Client: The target is nucleoside 2-deoxyribosyltransferase from Streptomyces: MSQIKVLLVGGPSFFPPEERVQFTASLTEKIKHRFGAGYEHFLHEGEYEKLDGDDIPVFVWKTRTAIAE

The starting binder is a nanobody: QVQLVESGGGLVQPGGSLRLSCAASGFTISDTAMTWVRQAPGKGPEWIAVIARSGRIYRTDSTKGRFTISRDNAKNTLYLQMTSLKPEDTALYYCAKYLSSSAGNYYRGPGTQVTVSS

What does the site look like?

Consultant: The target offers a nonpolar patch, including Leu7, Val9, Pro17, Val21 and Leu51, bordered by acidic Glu47, Glu49 and Asp52. All three CDR loops of the binder take part, while its framework lies against the target around Ser13 and Pro17. Numbering is sequential along each chain, not by an antibody scheme. Each effect reflects how a predicted interface is rated, so structures and outcomes alike are computed, not measured.

Client: With the starting design as the baseline, what does Y98E do?

Consultant: It is predicted to weaken binding. Tyr98, in the binder's CDR3, rests against target Leu7, Pro17, Arg20, Val21 and Leu51. The mutant cannot be placed reliably, but a charged carboxylate probably suits this largely nonpolar surface poorly.

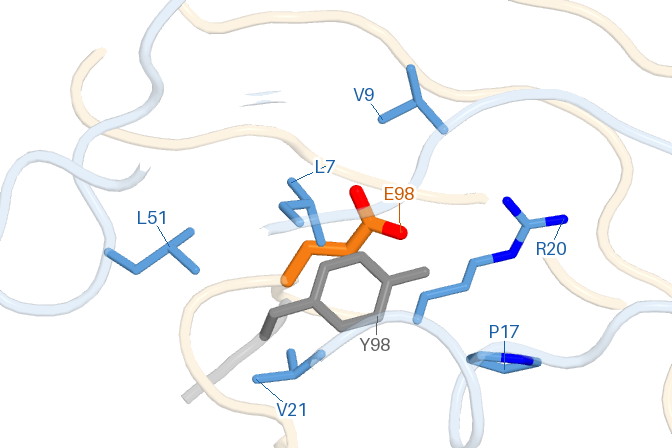
Y98E laid onto the baseline pose, with the old side chain gray, the new one orange, and target residues including Leu7, Pro17 and Leu51 blue. Dashes in these pictures mark polar contacts in a single prediction; the text counts only contacts that most of the models share.

Client: What about Y98L?

Consultant: The modelled interface deteriorates. Of the tyrosine's partners, leucine keeps only target Leu51, and new framework contacts with target Phe14 do not compensate. Being nonpolar seems insufficient without the ring's reach.

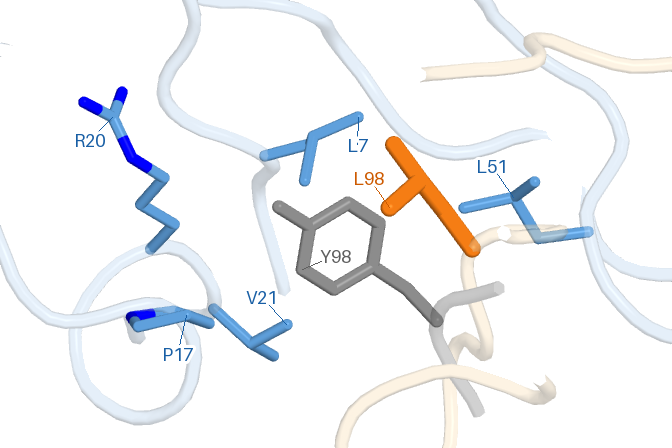
Y98L beside target Leu7, Pro17, Arg20, Val21 and Leu51.

Client: And A33R together with S100K?

Consultant: That pair is expected to hurt badly. Ala33 in CDR1 touches target Glu49, while Ser100 in CDR3 hydrogen bonds with target Lys5, Leu51 and Asp52. No dependable pose emerges. Long side chains may crowd these close approaches, though neither substitution can be blamed individually.

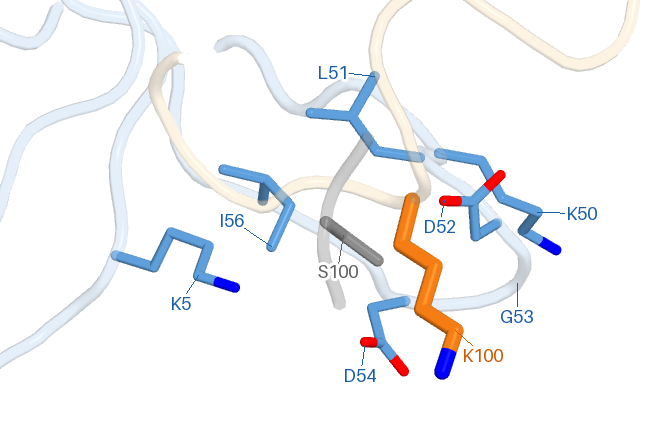
S100K laid onto the baseline pose near target Lys5, Leu51 and Asp52.

Client: How does A52F with L99P fare?

Consultant: Predicted binding is about the same. In CDR2, Ala52 only grazes target Glu49, whereas phenylalanine meets target Val9, Glu47, Val58 and Val60. Binder position 99 makes little contact either way. The pose shifts, and binder Thr32 loses its hydrogen bond to target Lys50, so gains and losses may cancel. Neither substitution is kept.

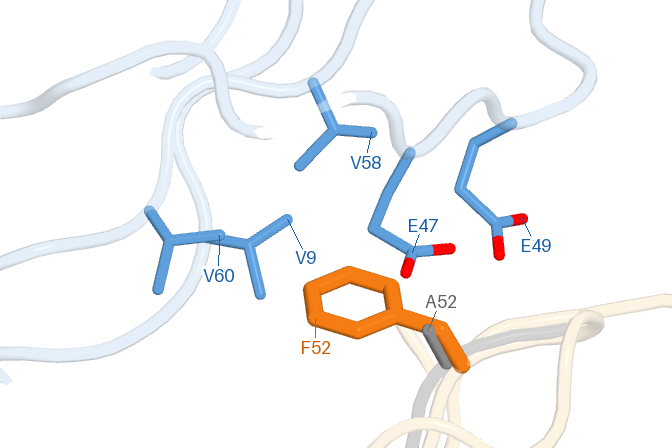
A52F near target Val9, Glu47, Val58 and Val60, with the old binder laid onto the new pose.

Client: What happens with S100R?

Consultant: It is expected to hurt. Arginine forms a salt bridge with target Asp52 but gives up the hydrogen bonds to target Lys5 and Leu51. The charge pair apparently cannot replace serine's close fit.

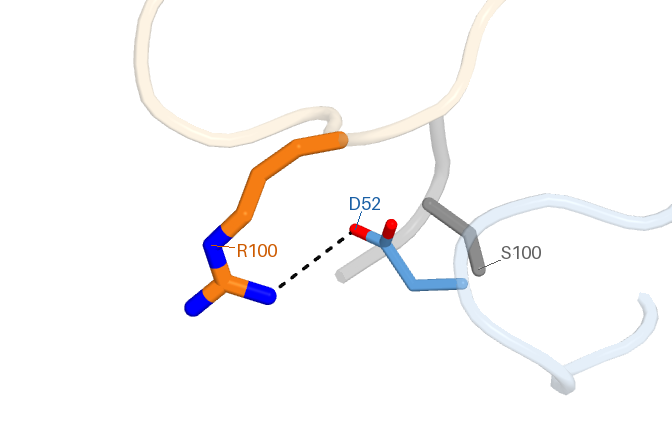
S100R beside target Asp52, with the old binder laid onto the new pose.

Client: And R53W with S102E?

Consultant: The modelled interface deteriorates sharply. Arg53 in CDR2 lies against target Glu49 and Lys50 and forms a salt bridge with target Asp55, while Ser102 in CDR3 has no consistent partner. The mutant's placement is uncertain, and this pair alone cannot show which substitution matters.

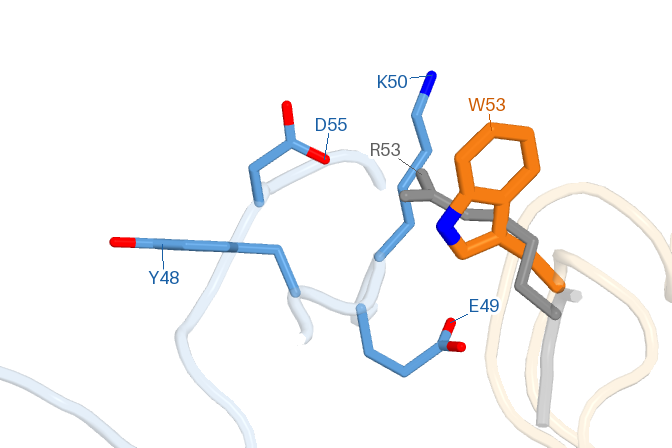
R53W near target Tyr48, Glu49, Lys50 and Asp55.

Client: What does A52Y do?

Consultant: It is predicted to weaken binding greatly. Alanine hardly reaches target Glu49, and tyrosine yields no trustworthy pose. Since phenylalanine is tolerated here alongside L99P, burying the extra hydroxyl may be the difficulty, but the comparison is imperfect.

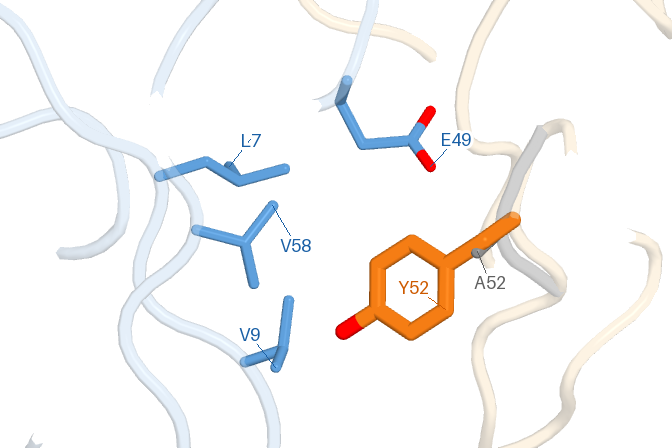
A52Y laid onto the baseline pose near target Leu7, Val9, Glu49 and Val58.

Client: How about R56Y with Y98F?

Consultant: Together they are expected to hurt. Replacing Arg56 in CDR2 removes the charge that pairs with target Glu45 and Glu47, and binder position 98 loses its hydroxyl. Either could matter, and there is no reliable pose to consult.

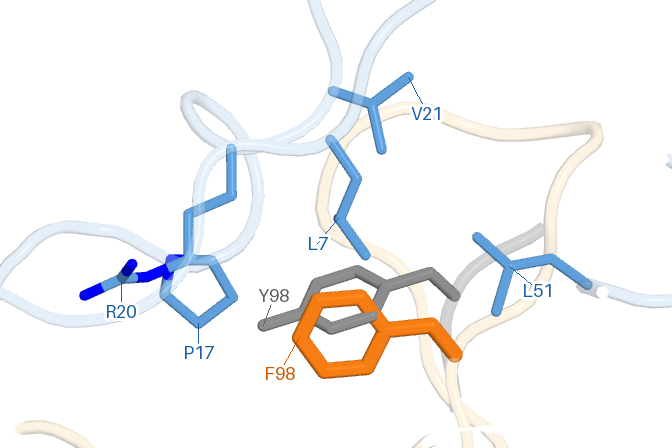
Y98F among target Leu7, Pro17, Arg20, Val21 and Leu51.

Client: And L99K?

Consultant: The modelled interface rates much the same, so the baseline stays. This CDR3 leucine only brushes target Asp52, and lysine makes no salt bridge there either. The side chain seems peripheral.

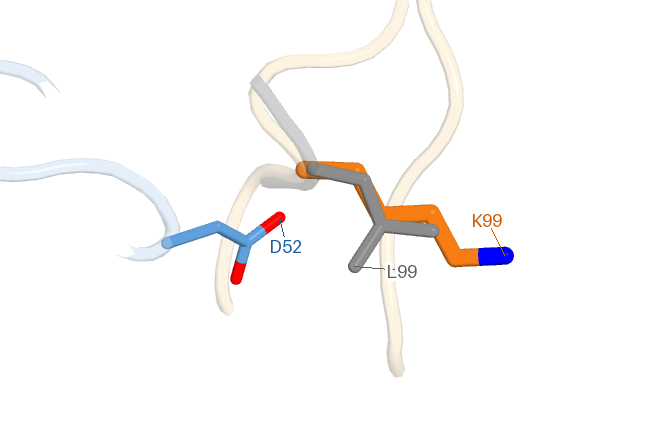
L99K near target Asp52.

Client: What is the effect of Y58V?

Consultant: Predicted binding is essentially unchanged, and the tyrosine stays. Tyr58 in CDR2 rests on target Val9 and Val60, while valine scarcely reaches the surface. New framework contacts with target Phe14 may offset the loss.

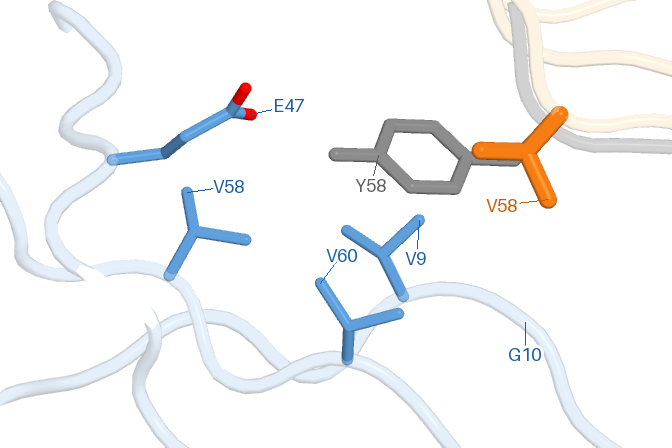
Y58V near target Val9, Gly10 and Val60.

Client: What about S100H?

Consultant: It is predicted to weaken binding. Histidine keeps the backbone hydrogen bonds to target Lys5 and Asp52 and adds side-chain bonds to target Lys5 and Asp54. Those contacts do not readily explain the result, although, as with arginine, serine's bond to the backbone of target Leu51 disappears.

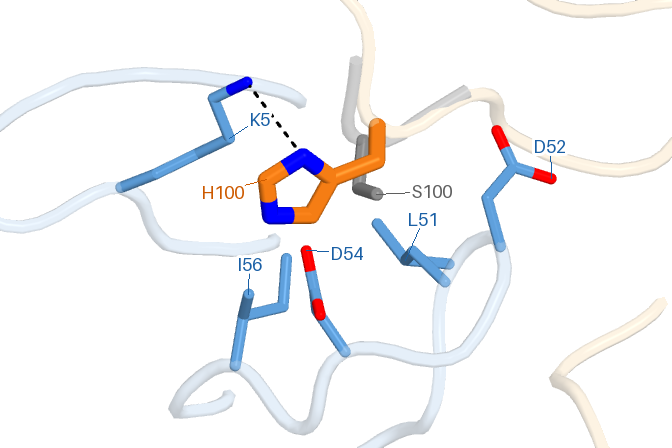
S100H beside target Lys5, Leu51, Asp52 and Asp54.

Client: And Y98E combined with L99P?

Consultant: The modelled interface deteriorates severely. The binder loses the ring that covers target Pro17, Val21 and Leu51, and its pose becomes uncertain. The drop exceeds that of Y98E alone, so proline may add a cost here by restricting the CDR3 backbone.

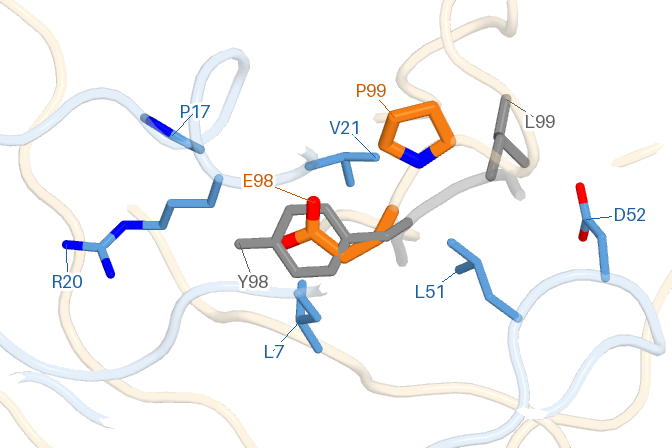
Y98E and L99P near target Pro17, Val21, Leu51 and Asp52.

Client: What does R53W do by itself?

Consultant: It is expected to hurt. Tryptophan cannot keep the salt bridge to target Asp55 and may be too bulky beside target Glu49 and Lys50, though its placement is unresolved. The larger drop with S102E suggests that the glutamate adds harm in that pair.

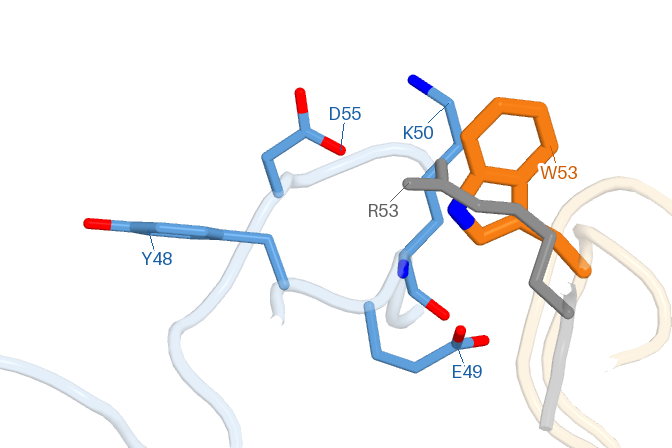
R53W beside target Tyr48, Glu49, Lys50 and Asp55.

Client: And R53S?

Consultant: The modelled interface improves, and this mutant becomes the baseline. Arginine holds a positive charge near target Lys50, whereas serine hydrogen bonds to that residue's backbone. CDR1 also readjusts, with Thr32 bonding to the backbone of target Asp52 and binder Ala33 to that of target Lys50. Less repulsion and less bulk plausibly outweigh the lost salt bridge.

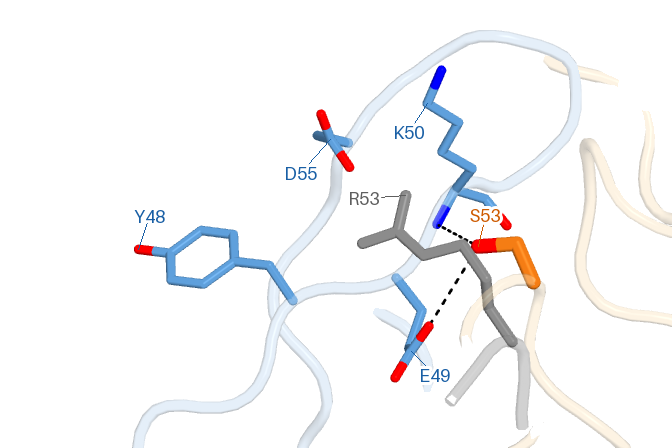
R53S near target Tyr48, Glu49, Lys50 and Asp55.

Client: On that baseline, what does A52F do?

Consultant: It is predicted to strengthen binding and is carried forward. Alanine touches only target Glu49, while the ring also reaches target Leu7, Val9, Glu47 and Val58, probably filling space over the nonpolar patch. Binder Ser53 and Ser54 lose some hydrogen bonds. The earlier, neutral mutant with A52F has both Arg53 and Pro99, so either might mask the benefit.

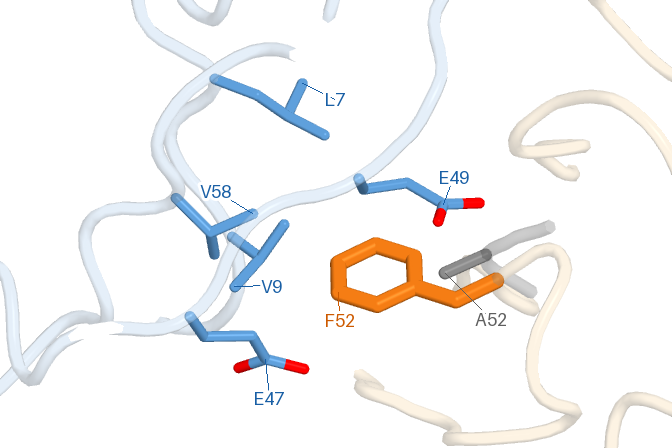
A52F among target Leu7, Val9, Glu47, Glu49 and Val58.

Client: How does Y58K fare?

Consultant: It is expected to hurt considerably. In this baseline, binder Tyr58 lies against target Val9, Glu47 and Val60 and hydrogen bonds to that glutamate. Lysine keeps only target Val9, forming no salt bridge, and binder Trp47 loses contacts too. Given that valine is tolerated in the starting design, either charge is unwelcome here or the ring now matters more.

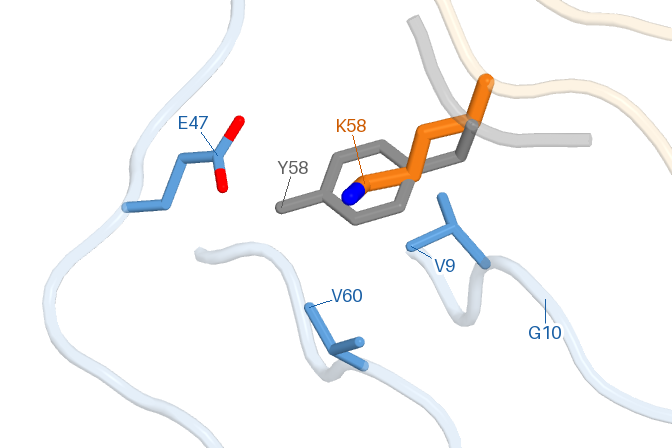
Y58K near target Val9, Gly10, Glu47 and Val60.

Client: What about D31Y?

Consultant: It is expected to make little difference and is not kept. Aspartate and tyrosine at this CDR1 position both merely skim target Lys50, so the ring appears to have nothing to settle against.

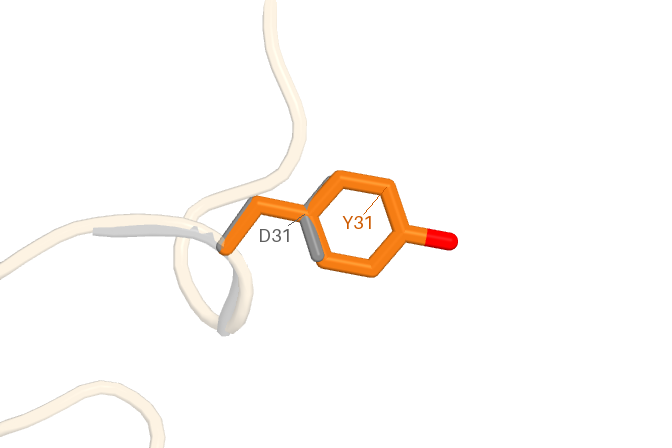
D31Y, with no target residue close enough to be drawn.

Client: And A33L with A103G?

Consultant: This pair is expected to help, and both join the baseline. Binder Leu33 preserves the backbone hydrogen bonds to target Glu49 and Lys50 while extending onto target Leu7 and Leu51. In CDR3, Gly103 largely gives up alanine's contact with target Phe23. The added nonpolar packing is a plausible cause, but no mutant separates the two substitutions.

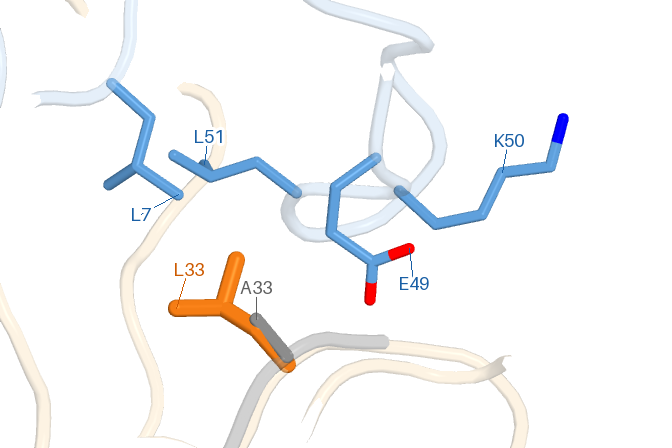
A33L beside target Leu7, Glu49, Lys50 and Leu51.

Client: What happens with G104E?

Consultant: The modelled interface deteriorates markedly. Gly104 in CDR3 sits at the fringe of target Glu18 and Val21, and glutamate gains no firm contact. Elsewhere, binder Leu33 loses target Leu51, and binder Trp47 loses target Val9 and Pro17. Repulsion from target Glu18, or the loss of glycine's flexibility, may unsettle the fit.

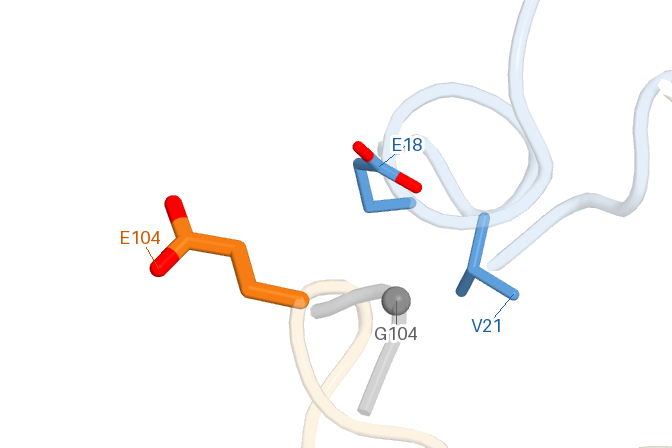
G104E near target Glu18 and Val21.

Client: Which design comes out best overall?

Consultant: The one carrying A33L, A52F, R53S and A103G, which has a confidently modelled interface and is predicted to bind far better than the start: QVQLVESGGGLVQPGGSLRLSCAASGFTISDTLMTWVRQAPGKGPEWIAVIFSSGRIYRTDSTKGRFTISRDNAKNTLYLQMTSLKPEDTALYYCAKYLSSSGGNYYRGPGTQVTVSS

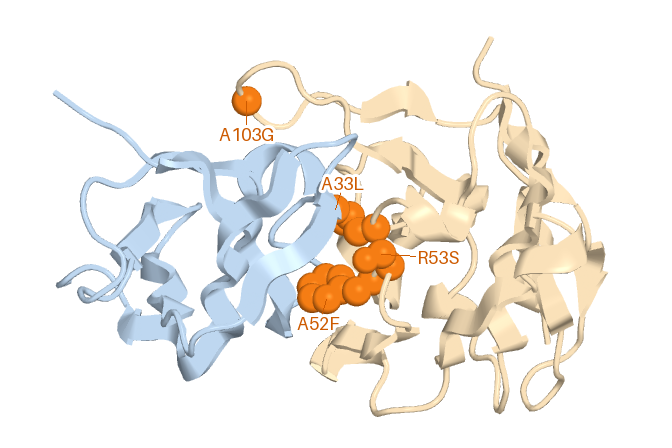
The whole final complex, with the target pale blue, the binder pale orange and the side chains that differ from the start as orange spheres.

Client: So what does this target want from a binder?

Consultant: The predictions favor nonpolar side chains over the target's Leu7, Val9 and Leu51, with hydrogen bonds along its stretch from Glu49 to Asp52. On the binder, that means phenylalanine at 52, tyrosine at 98 and probably leucine at 33, which is seen only together with Gly103. Small, polar serines suit 53 and 100, where the chains approach closely, and Tyr58 supplies both packing and a hydrogen bond.

Around that core, binder Arg56 and Lys97 pair with target Glu47 and Asp52 respectively, and binder Val37, Pro45, Trp47 and Tyr106 surround target Pro17, though none of these is varied alone.

The predictions disfavor glutamate or leucine at binder position 98, larger residues at 100, tryptophan at 53, tyrosine at 52, lysine at 58, and glutamate at 104 and probably 102. Positions 31 and 99 seem to offer little. Although the site has an acidic rim, no mutant that introduces lysine or arginine improves the modelled interface, which suggests that close fit counts for more here than added charge.